A nanobody against the Clp protease adapter ClpS

The starting design was a 118-residue nanobody that lay across a helix and a neighboring loop of bacterial ClpS, the ATP-dependent Clp protease adapter protein. All structures and outcomes described here were computed from a structural model and have not been verified by measurement.

Target sequence: MSKQKELFANEEIAEAEKTKLQPPPMYKVVLNNDDYTPMEFVVEVLQKFFGMDLDKATQVMLSVHYSGKGVCGTFTAEIAETKVVQVNTYARNNEHPLLCTMEKA

Starting design: QLQLVESGGGLVQAGGSLRLSCTASGSAYLMGWFRQGPGKEREFVASIDVGSGSTYYADSVKGRFTISRDNAKNTLYLQMNSLKSEDTAVYYCAADRDAERMGSEVHWGKGTRVTVSS

Predicted structure:
């Protein structure tokens, strides 16, 4: 690698830091309540796709049940989109209306 | 049909303790406490599975609050210790008579006010 290539990389990094000075936008991934999805299925989803233990998954499920929504985690846009698709696909394959969405944090 | 009556709210200094009670007119599978602070949405505090006795807590209250139930009196309790000004809210008792599906048959009490002064 030439010195010129290294200098361009360092200058590009420095300009990115000066131009924006902000972390990338983050998104909350949210489960939304419905009247039909089994509570055990919501717990399973939280454990499978968000790595929660039973205690944490149950807490988030109860927030969805009683309060209408529950935050599953906060991610960059690309990761949040992947999580939303994975959860919704899994729910539909299991014939449940559970709806996962994302919103800017 | 299911009626929930809360009591035990009041004014307390920060660092103090308070015990809330909720008497239910009938059986339920899940019972819990929620709260709504000024200008905020109602949030989960704690719940208990009536059958198994398993308890669940919001991260903000873990180690400070204890949920319990007296089955003979059909009464739910919330012991609140080490209170902070952030705990100021109307506290609602909630019960669910159908513990298998999301969003069905949740019953709410009228609430009891807790004010924590610094």
């Amino acid at each position: 690698m030439s010195k010129q290539k290294e200098l361009f990389a360092n200058e590009e990094i420095a300009e990115a830091e000066k131009t924006k000075l902000q972390p990338p936008p983050m998104y909350k991934v949210v489960l939304n309540n419905d009247d039909y999805t089994p509570m055990e299925f919501v717990v399973e989803v939280l454990q499978k796709f968000f790595g929660m233990d039973l205690d944490k998954a149950t807490q988030v499920m109860l927030s969805v049940h009683y309060s209408g929504k529950g935050v599953c985690g906060t991610f960059t846009a690309e990761i949040a989109e992947t999580k939303v698709v994975q959860v919704n696909t899994y729910a539909r394959n299991n014939e449940h209306p559970l709806l996962c969405t994302m919103e800017k944090a | 049909q299911l009626q929930l009556v809360e009591s035990g709210g009041g004014l307390v200094q920060a660092g103090g303790s308070l015990r809330l009670s909720c008497t239910a007119s009938g059986s339920a599978y899940l019972m819990g406490w929620f709260r709504q602070g000024p200008g905020k949405e109602r949030e989960f505090v704690a719940s208990i599975d009536v059958g198994s006795g398993s308890t669940y807590y919001a991260d903000s209250v873990k180690g400070r609050f204890t949920i319990s139930r007296d089955n003979a009196k059909n009464t739910l309790y919330l012991q609140m210790n080490s209170l902070k000004s952030e705990d100021t809210a109307v506290y609602y008792c909630a019960a669910d008579r159908d513990a298998e599906r999301m969003g069905s048959e949740v019953h709410w009490g009228k609430g009891t006010r807790v004010t924590v002064s610094s």

Residues are numbered sequentially along each chain, not by an antibody scheme. The binder's Met102 sat among the target's Thr37, Met39, Val42, Met61, Val64 and His65, and binder residues 100 to 102 hydrogen-bonded to the target backbone at Tyr36, Thr37 and Met39. On the target helix, Tyr66 was surrounded by the binder's Phe34, Ala94, Val106 and Trp108, while Leu62 met the binder's Phe44 and Tyr56. Salt bridges joined the binder's Asp59 and Lys62 to the target's Lys56 and Asp55, respectively. Each mutant was made from, and compared with, the working design, meaning the best one found up to that point.

The first mutant changed the binder's threonine 55 to tyrosine, tyrosine 56 to leucine and aspartate 96 to histidine. It underperformed in silico. Tyr56 had rested on the target's Thr58 and Leu62, Asp96 had hydrogen-bonded to its His65, and Thr55 had made no lasting contact. The mutant could not be placed reliably on the target, and no single swap could be blamed.

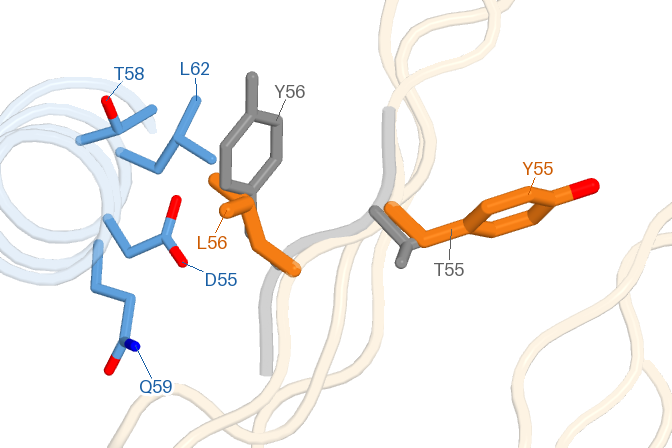
Tyrosine 56 to leucine and threonine 55 to tyrosine, with old side chains gray, new ones orange, and the target's Asp55, Thr58, Gln59 and Leu62 blue. Only one of the repeated predictions is pictured each time, with dashes for its possible hydrogen bonds; the discussion ignores those that don't recur across predictions.

Swapping leucine 30 to proline left predicted affinity about the same, and leucine was retained. Leu30 had touched the target's Met39, whereas proline found no consistent partner, which suggested that this leucine contact contributed little.

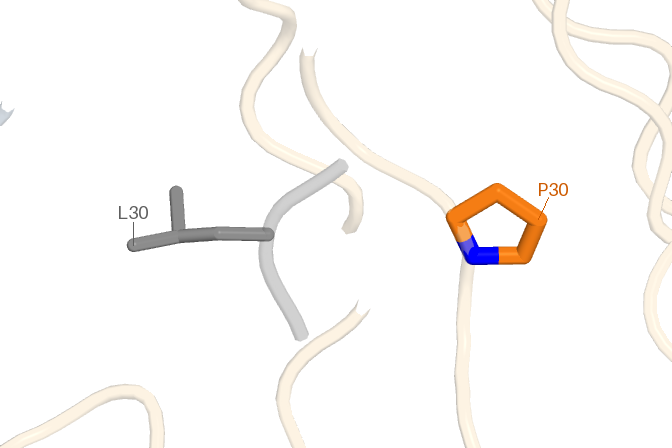
Leucine 30 to proline, with the old binder laid onto the new pose and no target residue near enough to draw.

Changing aspartate 96 to threonine was expected to enhance affinity. Aspartate had hydrogen-bonded to the target's His65, and threonine bonded to Tyr66 as well. The backbone of the binder's Met102 gained bonds to the target's Asn33 and His65, while that of Gly103 lost its bond to His65. A small, neutral hydroxyl side chain probably suited these aromatic neighbors better than a carboxylate, which is costly to remove from water. Thr96 entered the working design.

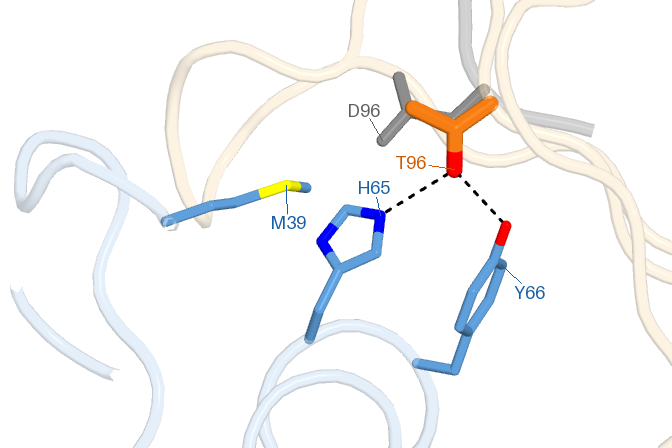
Aspartate 96 to threonine, beside the target's Met39, His65 and Tyr66.

A mutant with arginine 101 changed to glutamine underperformed in silico. In this working design, arginine only grazed the target from Asp35 to Met39 and at His65, while glutamine settled against Tyr36. These contacts did not explain the loss, although a positive charge may have been useful near the target's acidic Asp34 and Asp35.

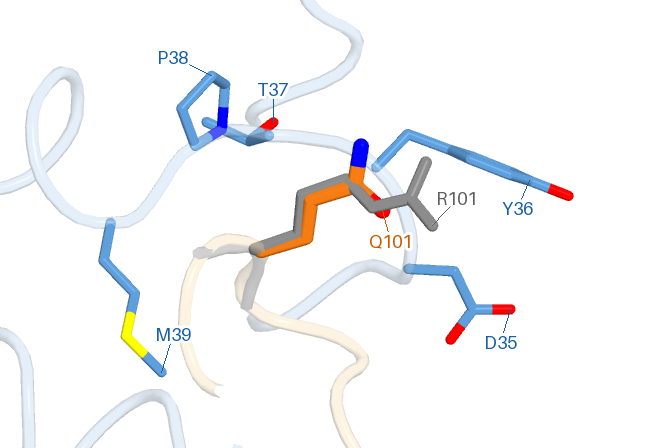
Arginine 101 to glutamine, along the target stretch from Asp35 to Met39.

Together, threonine 96 to aspartate, glutamate 100 to glycine and methionine 102 to leucine were expected to hurt. Position 96 lost its hydrogen bond to the target's Tyr66. Leu102 occupied much the same pocket as methionine but exchanged contact with the target's Met39 for Asp34. Gly100 and Leu102 preserved the backbone pairing with the target, and bonds to its Asn33 and His65 passed from binder residue 102 to Gly103. The cost could not be divided among the swaps.

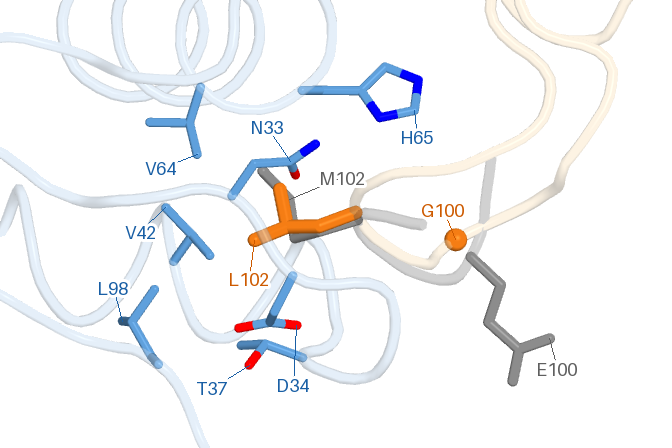
Methionine 102 to leucine and glutamate 100 to glycine, with target residues including Asp34, Thr37, Val42, Val64 and His65.

The swap of alanine 94 to leucine was expected to reduce affinity sharply. Alanine's methyl group had lain against the target's Tyr66, and with leucine no dependable binding arrangement emerged. The longer side chain probably crowded the space that the tyrosine ring needed.

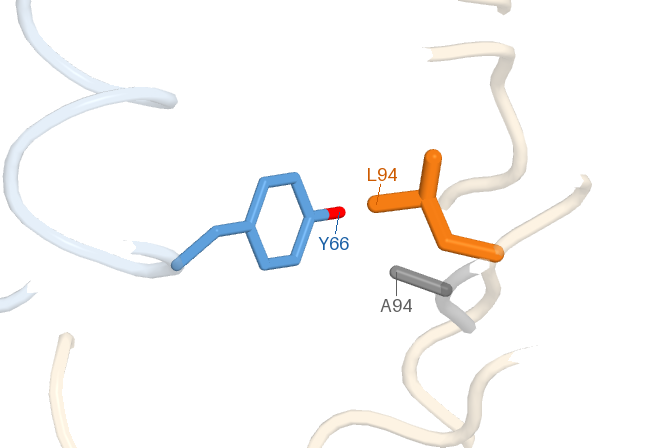
Alanine 94 to leucine, next to the target's Tyr66.

On its own, glutamate 100 to glycine underperformed in silico. Both residues made the same main-chain hydrogen bond with the target's Met39, so the contacts offered no explanation. Glycine may have loosened the binder loop, making its bound shape more costly to hold.

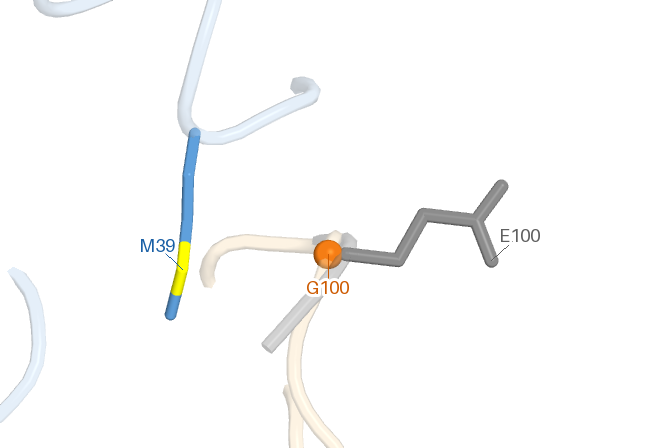
Glutamate 100 to glycine, next to the target's Met39.

With leucine 30 changed to phenylalanine, the mutant outperformed the working design in silico and replaced it. Where leucine had touched the target's Met39, the ring reached Met61 and Leu62 on the helix. The binder's Thr96 added a backbone bond to the target's Tyr66, although Phe44 lost contact with the target's Leu62. The larger side chain plausibly covered this nonpolar patch more fully.

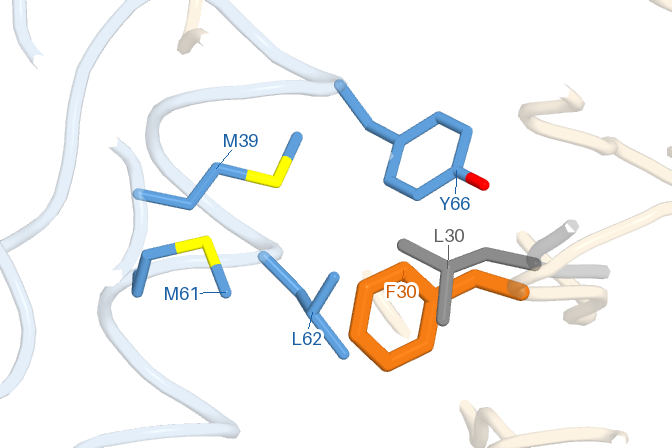
Leucine 30 to phenylalanine, among the target's Met39, Met61, Leu62 and Tyr66.

Changing arginine 101 to glycine was expected to hurt greatly. Here arginine had lain against the target's Tyr36 and hydrogen-bonded to its backbone. The glycine mutant had no well-defined position on the target, consistent with the loss of an anchoring side chain and perhaps a more flexible loop.

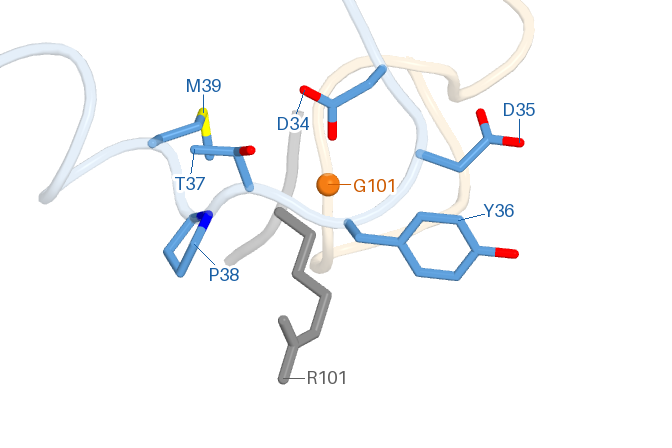
Arginine 101 to glycine, along the target stretch from Asp34 to Met39.

Reverting threonine 96 to aspartate gave a mutant that underperformed by a wide margin in silico. Aspartate retained the contacts with the target's His65 and the backbone bond to Tyr66, but the side-chain bond to Tyr66 disappeared. That loss, the added charge, or both probably accounted for the drop.

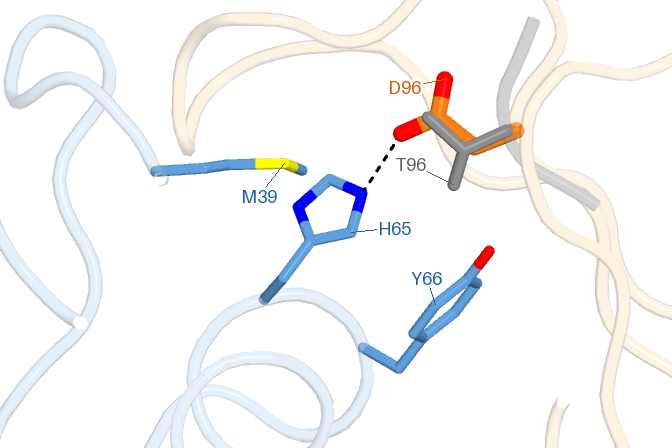
Threonine 96 to aspartate, beside the target's Met39, His65 and Tyr66.

The next mutant combined phenylalanine 30 to methionine, serine 47 to tyrosine and alanine 94 to valine, and was expected to enhance affinity. Met30 lay against the target's Met39 instead of Met61 and Leu62. Ser47 had scarcely reached the target's Leu62, whereas Tyr47 pressed against both Leu62 and Tyr66 and hydrogen-bonded to the latter. Val94 maintained alanine's contact with Tyr66.

Elsewhere, the binder's Phe34, Phe44 and Tyr57 gained contacts with the target's Ser63, Leu62 and Gln59, respectively, while binder residues 102 and 103 gave up backbone bonds to the target's Asn33, Asp34 and His65. A closer fit along the helix seemed to outweigh those losses, though this mutant alone could not assign credit. All three swaps were carried forward.

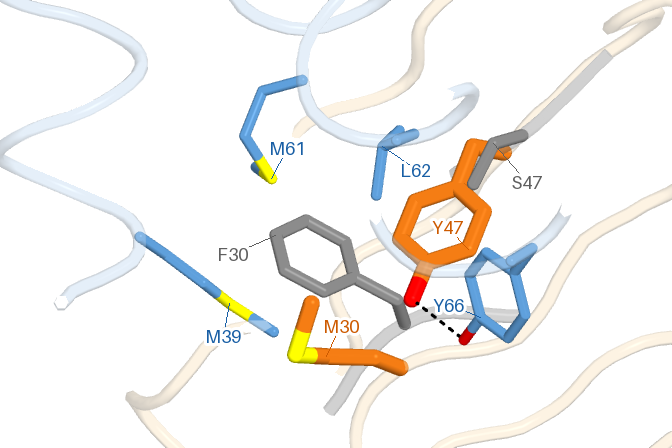
Phenylalanine 30 to methionine and serine 47 to tyrosine, with the target's Met39, Met61, Leu62 and Tyr66.

Swapping methionine 31 to glutamate was expected to reduce affinity. Neither residue stayed in touch with the target, but the binder's Arg101 no longer rested on the target's Tyr36. The effect was presumably indirect, perhaps because the new charge disturbed the binder's own loops.

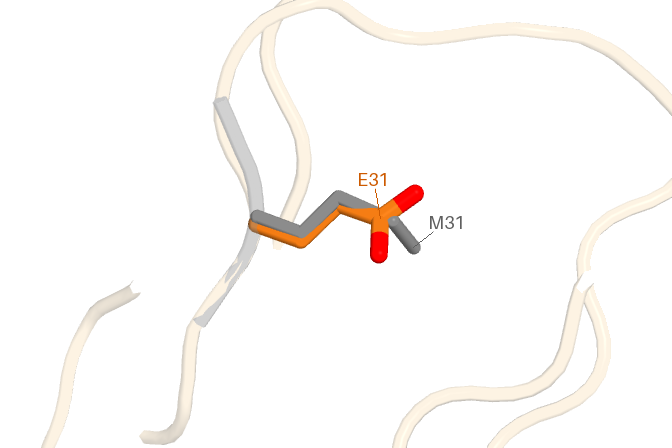
Methionine 31 to glutamate, with no target residue near enough to draw.

Returning methionine 30 to phenylalanine produced a mutant that underperformed in silico. The contact with the target's Met39 was lost, and the ring merely brushed Tyr66 without regaining its earlier place on Met61 and Leu62. With Tyr47 and Val94 now in the binder, there may have been less room for a rigid ring than for flexible methionine.

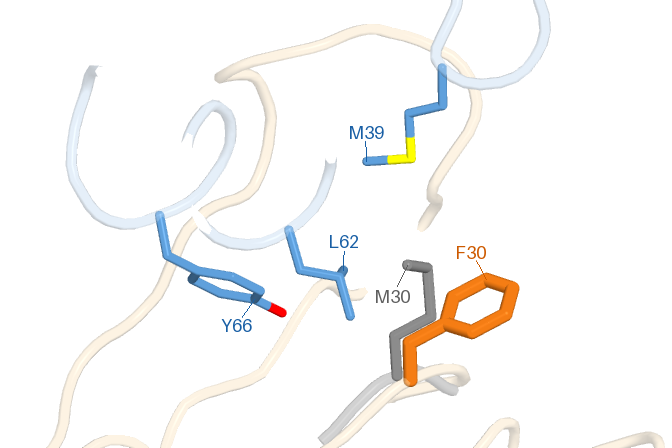
Methionine 30 to phenylalanine, near the target's Met39, Leu62 and Tyr66.

Arginine 101 to glycine, repeated in this working design, underperformed severely in silico. Arginine had bonded to the backbone of the target's Tyr36 and lain against Tyr36 and Pro38. Without it the binder again could not be positioned with confidence, suggesting that the added helix contacts were no substitute for this hold on the target loop.

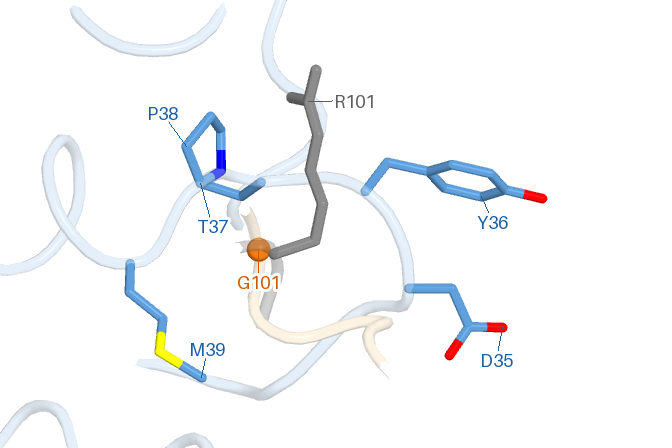
Arginine 101 to glycine, with target residues including Tyr36 and Pro38.

Changing methionine 102 to isoleucine was expected neither to help nor to hurt appreciably. Isoleucine kept most of the pocket contacts and the backbone bond to the target's Thr37. It lost His65, but reached the target's Asn33 and Asp34 and paired with the backbone of Asp35. The pocket appeared to accept either hydrophobic shape, and methionine stayed.

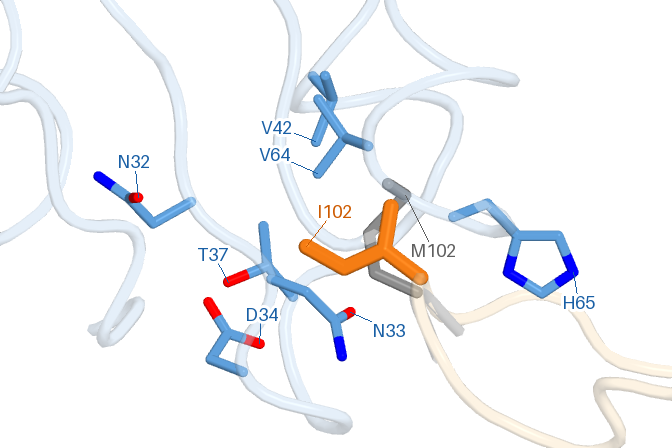
Methionine 102 to isoleucine, with target residues including Asn33, Asp34, Thr37, Val42 and Val64.

Glutamate 100 to glycine was also tried in this background, where it was expected to reduce affinity. The main-chain bond with the target's Met39 survived, but the binder's Trp108 lost a hydrogen bond to the backbone of the target's Tyr66. Greater loop flexibility remained a plausible cause.

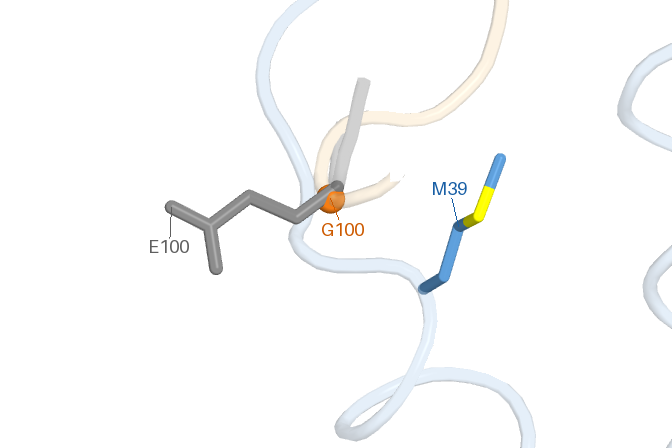
Glutamate 100 to glycine, shown with the target's Met39.

Another reversion of threonine 96 to aspartate was expected to hurt badly. Aspartate held on to the target's His65 but lost both the side-chain and backbone bonds to Tyr66. The preference for threonine thus persisted as its surroundings changed.

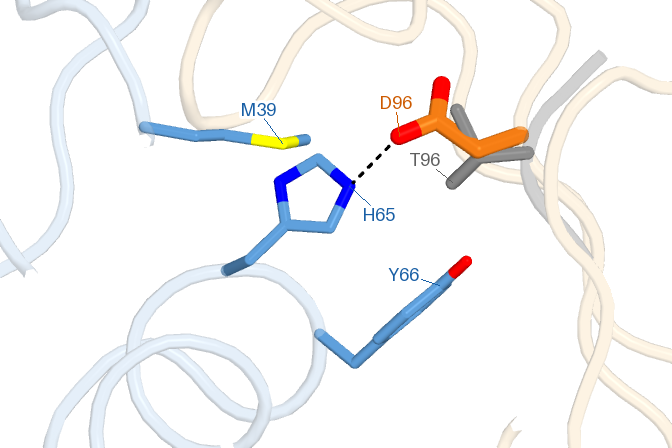
Threonine 96 to aspartate, shown with the target's Met39, His65 and Tyr66.

A mutant combining methionine 30 to phenylalanine, valine 94 to alanine and glutamate 100 to glycine underperformed in silico. Position 30 moved from the target's Met39 to Leu62, while the other swapped positions kept their partners. The binder's Phe34 and Phe44 lost the target's Ser63 and Leu62, and its Lys62 lost the salt bridge to Asp55. New hydrogen bonds from the binder's Tyr47 and Met102 apparently did not compensate.

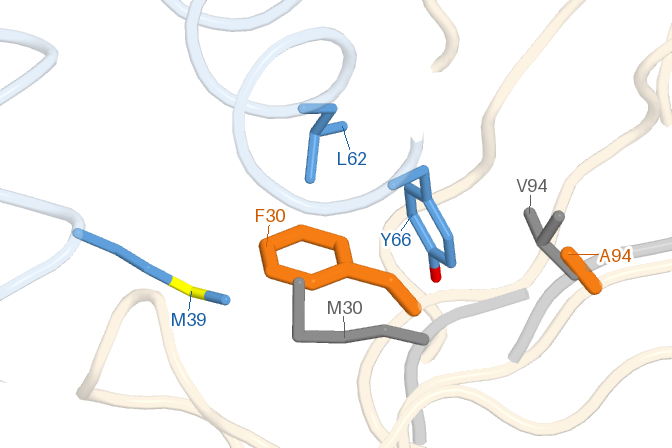
Methionine 30 to phenylalanine and valine 94 to alanine, near the target's Met39, Leu62 and Tyr66.

Made alone, valine 94 to alanine was expected to reduce affinity greatly. Alanine still touched the target's Tyr66, but the binder's Trp108 lost its bond to that residue's backbone. Bonds to the target's Asn33 and His65 shifted from the binder's Gly103 to Met102, and Gly103 paired with the target's Asp34. Valine probably filled the space beside Tyr66 more snugly. The same swap had cost less within the preceding combination, a sign that the effects did not simply add.

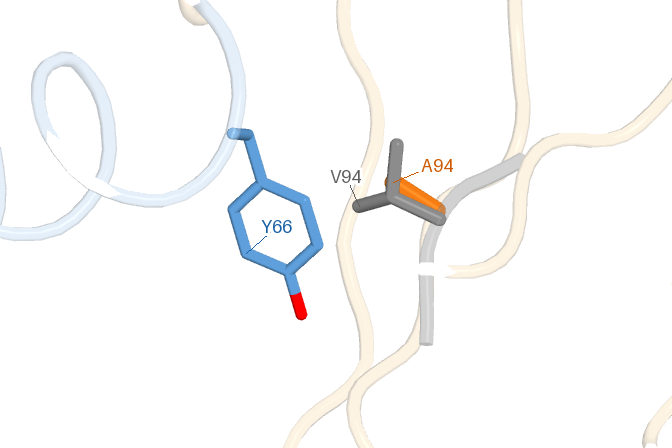
Valine 94 to alanine, next to the target's Tyr66.

The best design overall carried leucine 30 to methionine, serine 47 to tyrosine, alanine 94 to valine and aspartate 96 to threonine. It far outperformed the starting design in silico, and its interface was predicted with confidence.

Final design: QLQLVESGGGLVQAGGSLRLSCTASGSAYMMGWFRQGPGKEREFVAYIDVGSGSTYYADSVKGRFTISRDNAKNTLYLQMNSLKSEDTAVYYCVATRDAERMGSEVHWGKGTRVTVSS

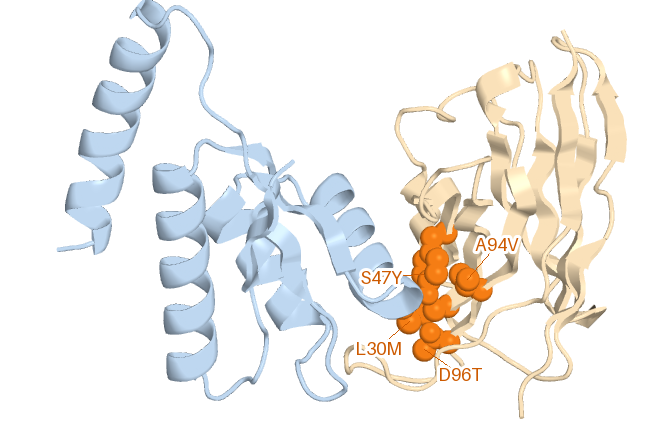
The whole final complex, with the target pale blue, the binder pale orange and the side chains that differ from the start as orange spheres.

The predictions favored a binder that enclosed the target's Tyr66 while holding the loop around Tyr36. At the helix, this meant neutral threonine at binder position 96, bonded to His65 and Tyr66, and valine at 94, where alanine seemed too small and leucine, tried in an earlier background, too large. The binder's aromatic Phe34, Tyr47 and Trp108 completed the enclosure, though none was tested alone. Position 30 depended on its neighbors, with methionine preferred to phenylalanine once Tyr47 and Val94 were present.

At the target loop, the predictions favored arginine at binder position 101, glutamate over glycine at 100, and a hydrophobic methionine or isoleucine at 102 for the adjoining pocket. They argued against glycine at 100 or 101, glutamine at 101, aspartate at 96, and glutamate at 31, even though that last position made no lasting contact with the target.